The target is an ABM domain-containing protein from Pseudomonas.

Target sequence: MLVSAINTVEIHANQGRSNEVGTRLPRMLDVLNSTTPCVAYTFTASKHDNASWIVSGYWQSETQMQAHFSHPELTGFMELLWSGAISHIQFNSFVVDANEVT

Starting nanobody, numbered sequentially along its chain: QVQLVESGGGLVQPGGSLRLSCAASGFNSSTSRPIFMGWFRQAPGQGLEAVAAIVGREGTIYYADSVKGRFTISRDNSKNTLYLQMNSLRAEDTAVYYCAALIYFRGGLIDFKLYWGQGTLVTVSS

This is the structural model for those sequences.
Amino acid sequence: MLVSAINTVEIHANQGRSNEVGTRLPRMLDVLNSTTPCVAYTFTASKHDNASWIVSGYWQSETQMQAHFSHPELTGFMELLWSGAISHIQFNSFVVDANEVT
Amino acid sequence: QVQLVESGGGLVQPGGSLRLSCAASGFNSSTSRPIFMGWFRQAPGQGLEAVAAIVGREGTIYYADSVKGRFTISRDNSKNTLYLQMNSLRAEDTAVYYCAALIYFRGGLIDFKLYWGQGTLVTVSS
């Protein structure tokens, strides 16, 4: 099962809001894992700061990754921003190509 | 470098008006665009509060309940400038107002990032 594309979301919770973010992220990822063809959707919290999170989606193809960017569950990140739960968000994506890795 | 620069803050009496501006620059407008632009505020000793936003290509507008009917958000897309018209100002509107923008960068893959301005102080006092 080869991973050919990866998307990431970096977020930082505001003071006093990390429990809310930590509760919402797993629920969002459960939906993404069950409703998209991803290899996996996971997250990692900072070792020394339970207010910072890296969310990662792993895909067998760039096409599948790009198609999921319209998924309604992704609006949950904007809802976190609007509610004041987070003050930093950055989305990135990239393709893993064996010919370009060497 | 992407920059958001707020202006238009100041001292005003209760019942007065101010117009805030937020100019977004430092990105190629032919390949990048804001997909969210909004105003947030922080009063002394308080957390950050959302005030108003324009979201998406359709330009859907949102207001906090505390400002509905008094504040109007608008955007000039040709200048990438966001405005907040604040009427009927009250003492509780005193805060530093921050502009925020989520900017999409087209470069073959989807990348976008949230940016903040440095804030502009609004003081409503008699």
């Amino acid at each position: 099962m080869l991973v050919s594309a990866i998307n990431t979301v970096e977020i930082h919770a505001n003071q006093g809001r990390s429990n809310e973010v930590g509760t919402r992220l797993p629920r969002m990822l459960d939906v993404l894992n069950s409703t998209t063809p991803c290899v996996a959707y996971t997250f990692t919290a900072s070792k020394h700061d339970n207010a910072s999170w890296i969310v990662s989606g792993y895909w067998q193809s760039e096409t599948q990754m790009q198609a999921h960017f319209s998924h309604p569950e992704l609006t949950g990140f904007m809802e976190l921003l609007w509610s004041g739960a987070i003050s930093h968000i950055q989305f990135n994506s990239f393709v893993v190509d064996a010919n370009e890795v060497t | 470098q992407v920059q958001l620069v707020e202006s238009g803050g100041g001292l005003v009496q209760p019942g007065g008006s101010l117009r805030l501006s937020c100019a977004a620059s430092g990105f190629n407008s032919s390949t990048s665009r804001p997909i969210f632009m909004g105003w947030f505020r922080q009063a002394p000793g308080q957390g950050l509060e959302a005030v108003a936003a324009i979201v998406g290509r359709e330009g859907t507008i949102y207001y906090a309940d505390s400002v509905k009917g008094r504040f109007t958000i608008s955007r000039d897309n040709s200048k990438n400038t966001l405005y907040l018209q604040m009427n009927s100002l009250r003492a509780e509107d005193t805060a530093v107002y921050y502009c925020a923008a989520l900017i999409y960068f087209r470069g073959g893959l989807i990348d976008f990032k949230l940016y903040w301005g440095q804030g502009t102080l609004v003081t409503v006092s008699s």

All structures and outcomes here are computed predictions, and none has been measured.

Trial 1 makes the change L114Q in the binder's CDR3. The starting design, our first parent, has no reliable placement on the target, so L114 has no contacts to assign. Computed binding goes down, and the change is dropped. The variant's placement is also uncertain, so contacts cannot explain the result.

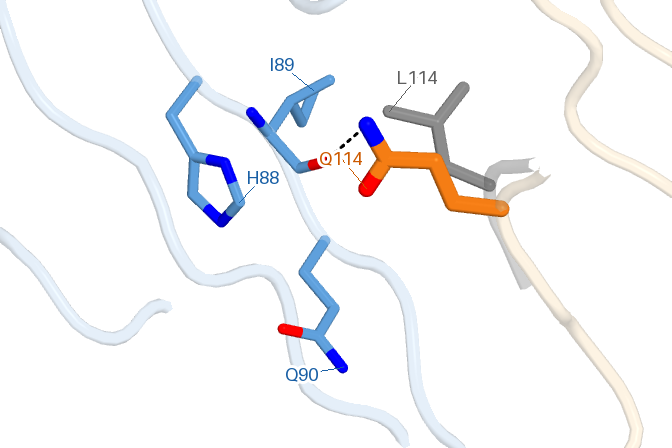
L114Q near target H88, I89 and Q90, with the parent laid onto the variant's pose; the old side chain is gray, the new one orange and the target's residues blue. Throughout, dashed lines are the polar contacts of just the one model drawn; the description keeps to bonds found in a majority of the models.

Trial 2 tries F36P in CDR1, again with no dependable contacts for the old residue. Computed binding falls, and F36 stays. Proline could distort the loop, but with neither design reliably placed, that is a guess.

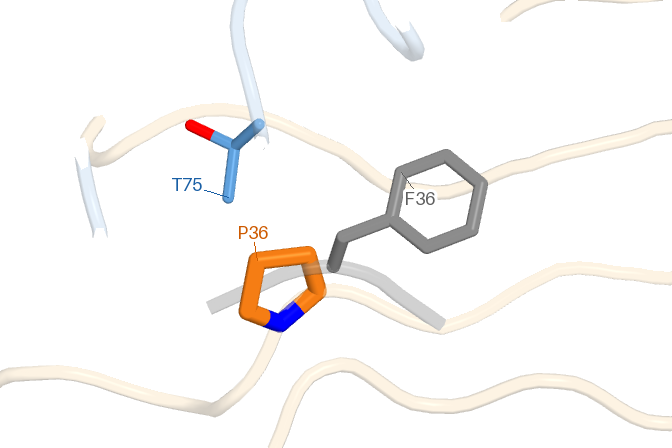
F36P near target T75, with the parent laid onto the variant's pose.

Trial 3 combines D111N and F112I, at CDR3 positions whose partners are likewise unknown. Computed binding goes up sharply, and this variant becomes the parent. The binder now has a defined position: I112 packs against target F91, and their backbones share a hydrogen bond, as paired strands do. N111 only grazes target Q90, F91 and N92. Removing a charge may help, as may the strand-favoring isoleucine, but the two effects cannot be separated.

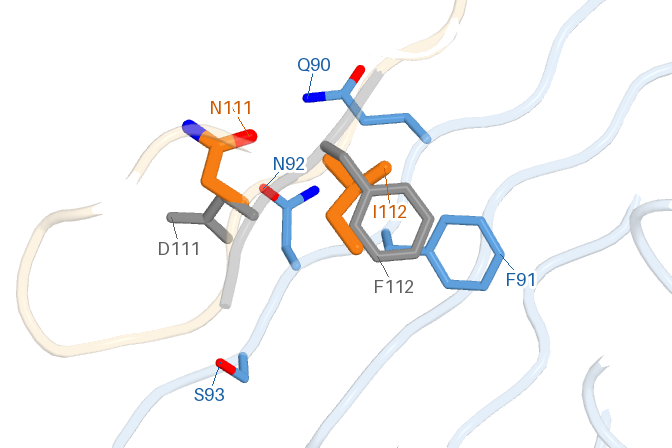
D111N and F112I with target Q90, F91, N92 and S93.

Trial 4 makes K113F, replacing a CDR3 lysine that rests against target Q90. Computed binding goes down, so the parent stands. Phenylalanine still meets Q90, but a rigid, nonpolar ring is probably a poorer neighbor for that polar amide.

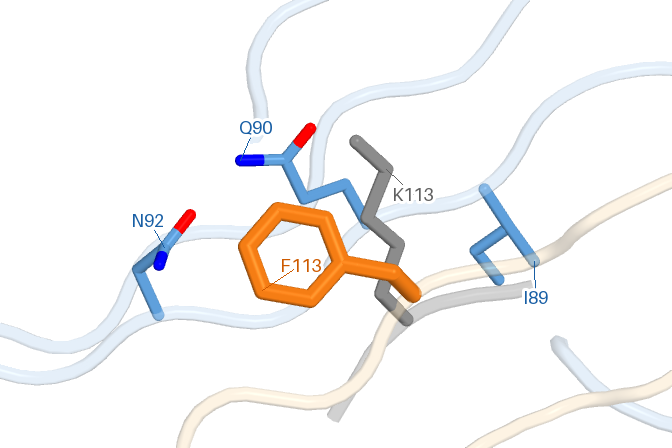
K113F with target I89, Q90 and N92.

Trial 5 pairs I112Y with K113F. In the parent, I112 packs and hydrogen-bonds with target F91, while K113 lies against target Q90. The result is a large drop in computed binding, and both changes are discarded. The variant has no reliable placement. Since K113F alone costs less, tyrosine probably adds to the damage, perhaps by crowding F91.

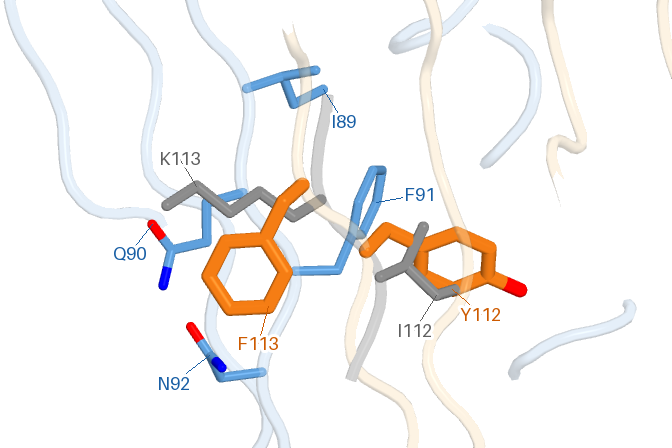
I112Y and K113F with target I89, Q90, F91 and N92.

Trial 6 brings together F36V, L109F and L114V. Binder F36 touches the target's helical M78 and L81, and L109 in CDR3 lies along target S93, F94 and V95. L114 contacts target L81, H88 and I89, with a backbone hydrogen bond to I89. Computed binding falls steeply, and the parent is kept. No clear binding position remains. The valines may leave hydrophobic space unfilled, though no single change can be blamed.

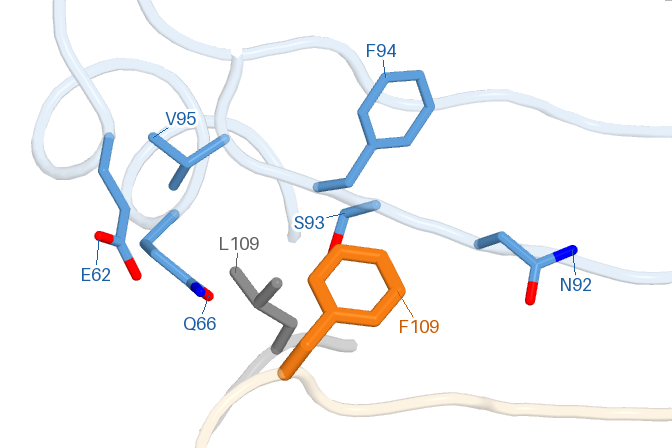
L109F, laid onto the parent's pose, with target E62, Q66, N92, S93, F94 and V95.

Trial 7 tests F36Y, G108H and I112V. F36 sits against target M78 and L81, G108 in CDR3 brushes target E62 and Q66, and I112 pairs with target F91. Computed binding goes far down, and none of the changes is retained. The new contacts are uncertain. A hydroxyl beside hydrophobic residues, a stiffer loop or thinner packing against F91 could each contribute.

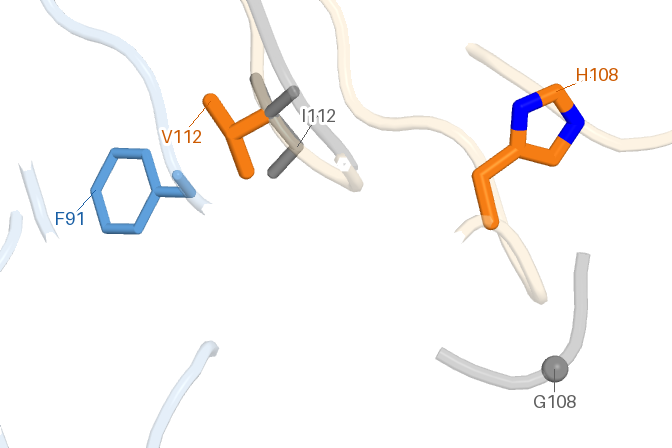
I112V and G108H with target F91.

Trial 8 introduces R33D in CDR1 and G108R in CDR3. R33 has no consistent partner, and G108 makes only glancing contact with target E62 and Q66. Computed binding rises greatly, giving a new parent. R108 forms a salt bridge with E62 and a backbone hydrogen bond to Q66, while D33 finds no steady partner. The new charge pair is the likelier cause, although it is not tested alone.

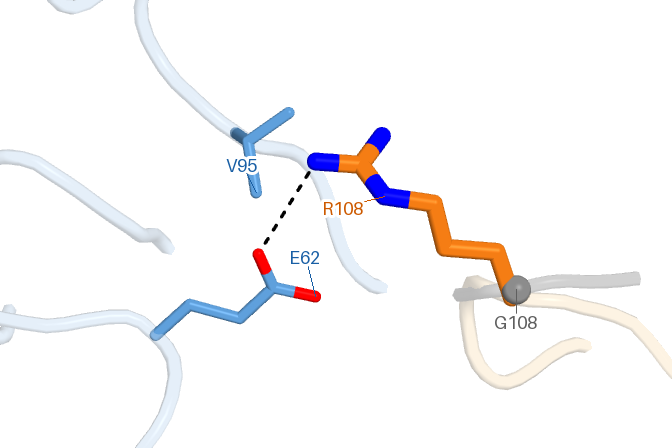
G108R with target E62 and V95.

Trial 9 makes R108N and L109F, replacing the arginine that bonds to target E62 and Q66 and the leucine now resting on target S93 and F94. Computed binding drops sharply, so both old residues stay. N108 holds no steady contact, whereas F109 lies against target S93, F94 and V95. Losing the arginine's bonds is a plausible cause, though the larger ring at 109 may also cost something.

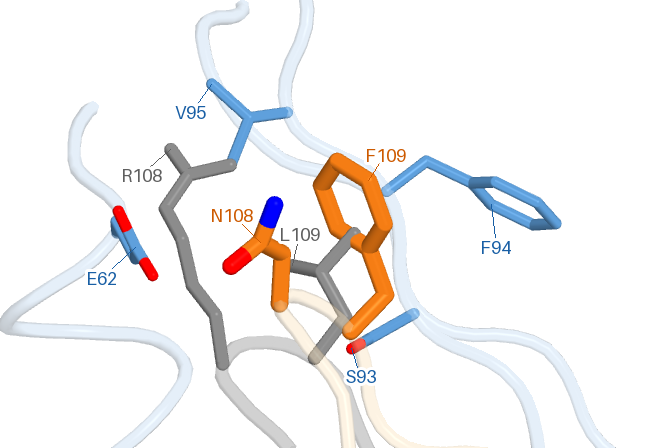
L109F and R108N with target E62, S93, F94 and V95.

Trial 10 combines Y62N in CDR2 with L114Y. Y62 packs against target W82, and L114 sits among target L81, H88 and I89. Computed binding goes down by a wide margin, leaving the parent in place. The variant cannot be positioned with confidence. Asparagine may cover the tryptophan poorly, or tyrosine may be too bulky for the leucine's site.

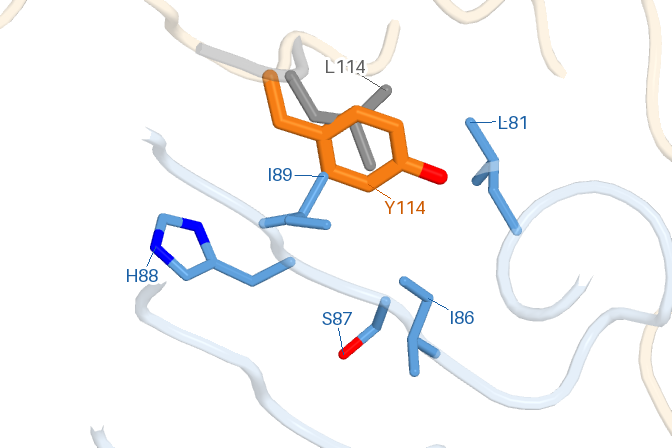
L114Y, laid onto the parent's pose, with target L81, I86, S87, H88 and I89.

Trial 11 tries I112Y and K113Y, where the parent touches target F91 and Q90, respectively. There is a steep fall in computed binding, and the pair is dropped. The binder again lacks a defined position. This holds for every design so far with an aromatic residue at 112, which suggests limited room beside F91, though other changes always accompany the swap.

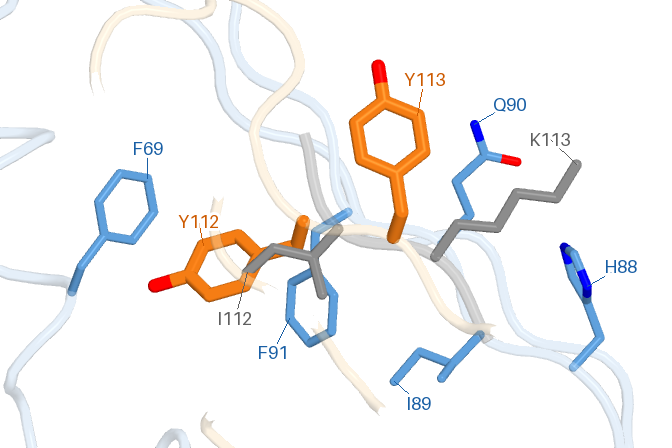
I112Y and K113Y with target F69, H88, I89, Q90 and F91.

Trial 12 makes A53G, I110T and L114N. A53 in CDR2 touches target W82. I110 in CDR3 contacts target F69, N92 and S93, hydrogen-bonding to S93 through its backbone, and L114 meets target L81, H88 and I89. Computed binding falls heavily, and the parent carries on. No trustworthy placement emerges. All three changes remove nonpolar surface from contact positions, a likely shared cost.

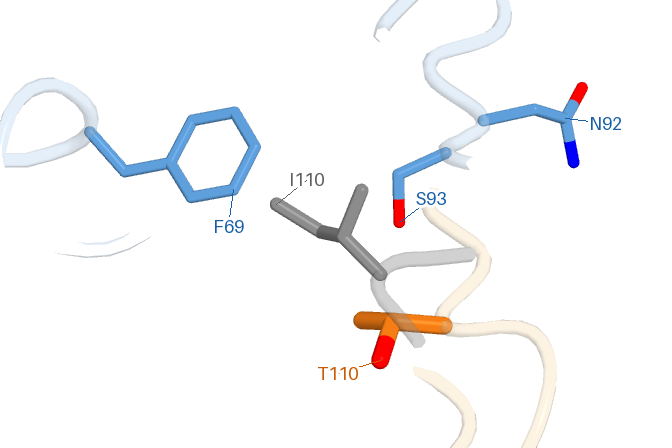
I110T, laid onto the parent's pose, with target F69, N92 and S93.

Trial 13 is the single change N111Y, at a residue that only skims target Q90, F91 and N92. Computed binding goes down sharply, so N111 remains. The variant has no dependable placement, and the parent's light contacts do not explain so large an effect. Perhaps a bulky ring disturbs the backbone pairing on either side.

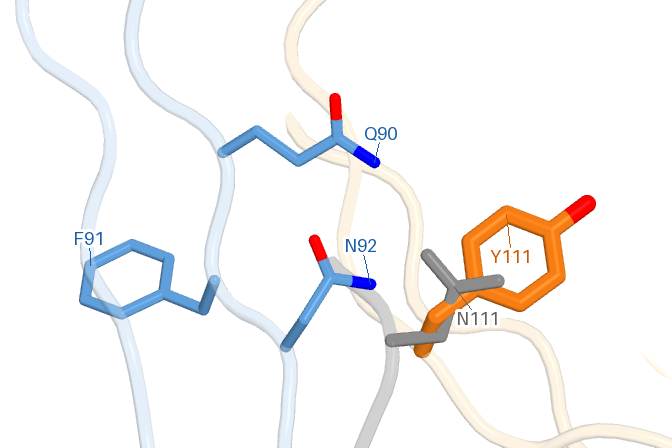
N111Y, laid onto the parent's pose, with target Q90, F91 and N92.

Trial 14 combines I61T in CDR2 with Y104R and K113E in CDR3. Of the old residues, only K113 has a steady partner, target Q90. Computed binding goes up, and all three changes pass into the new parent. E113 touches target H88 as well as Q90, and binder L102 gains contact with target L81, while T61 and R104 make no lasting contact. Glutamate may suit its two polar neighbors, but indirect effects of the other changes remain possible.

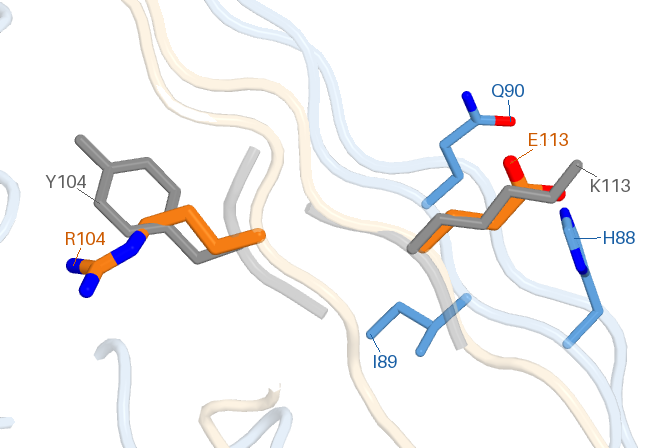
K113E and Y104R with target H88, I89 and Q90.

Trial 15 makes I110L. In this parent, I110 packs against target F69 and F91, and its backbone hydrogen-bonds to target S93. Computed binding rises, and the variant becomes the parent. L110 keeps those contacts and adds target N92, although binder L102 loses its contact with target L81. Leucine branches farther from the backbone, which may fit this aromatic patch better.

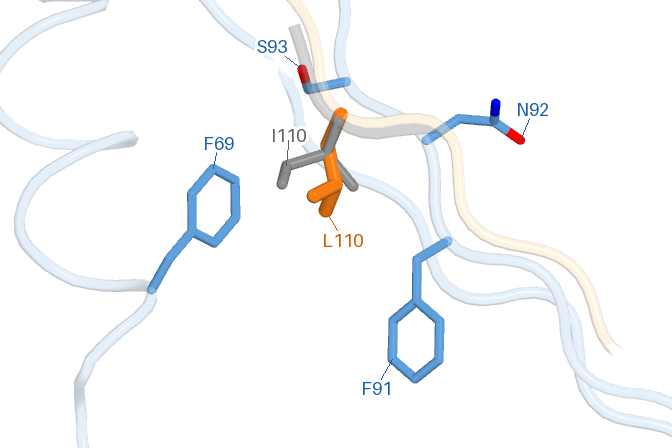
I110L with target F69, F91, N92 and S93.

Trial 16 pairs R108L with the reversal L110I. R108 bonds to target E62 and Q66, while L110 contacts target F69, F91, N92 and S93. Computed binding goes down, and neither change is kept. L108 merely brushes E62 and Q66; I110 retains F69 and the S93 hydrogen bonds but no longer packs against F91 or N92. Both the lost salt bridge and the reduced packing probably contribute.

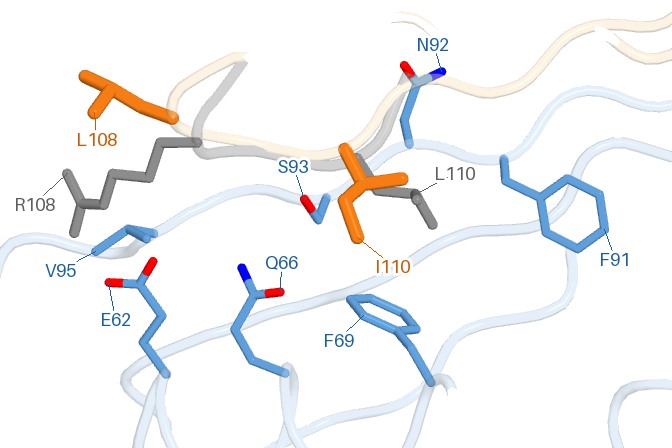
L110I and R108L with target E62, Q66, F69, F91, N92, S93 and V95.

The best design comes from trial 15. It carries R33D, I61T, Y104R, G108R, I110L, D111N, F112I and K113E, with a confidently predicted interface and computed binding far above that of the start.

Final sequence: QVQLVESGGGLVQPGGSLRLSCAASGFNSSTSDPIFMGWFRQAPGQGLEAVAAIVGREGTTYYADSVKGRFTISRDNSKNTLYLQMNSLRAEDTAVYYCAALIRFRGRLLNIELYWGQGTLVTVSS

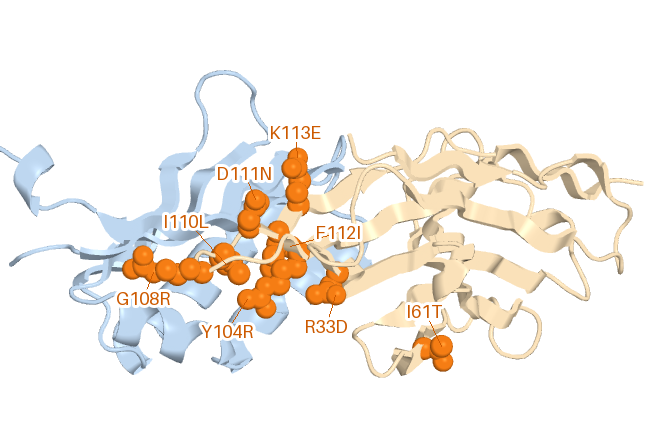
The final complex, with the target pale blue, the binder pale orange and side chains that differ from the start as orange spheres.

Against this target, the predictions favor a CDR3 that runs alongside a target strand, with the backbones of binder residues 110, 112 and 114 hydrogen-bonded to target S93, F91 and I89. Medium-sized aliphatic side chains suit these positions: leucine at 110 against target F69 and F91, isoleucine at 112 against F91, and leucine at 114 against L81, H88 and I89. Between them, polar residues are preferred, with a small, neutral asparagine at 111 and glutamate at 113 facing target H88 and Q90. Arginine at 108 supplies a positive charge for target E62, and leucine at 109 rests on target S93.

The favored design also covers the target's hydrophobic helical patch. Binder F36 and L102 meet target M78, F36 and framework F40 meet target L81, and F40, A50, A53 and Y62 surround target W82. Framework W116 adds a hydrogen bond to the backbone of target S87. Support for these residues comes mainly from the modelled structure, since none is changed alone in a reliably placed design.

The predictions most directly disfavor tyrosine at binder position 111 and phenylalanine at 113. Less certainly, because the changes come in groups, they argue against aromatic rings at 109, 112 and 114, losing the arginine at 108, and making the hydrophobic contact residues smaller or more polar.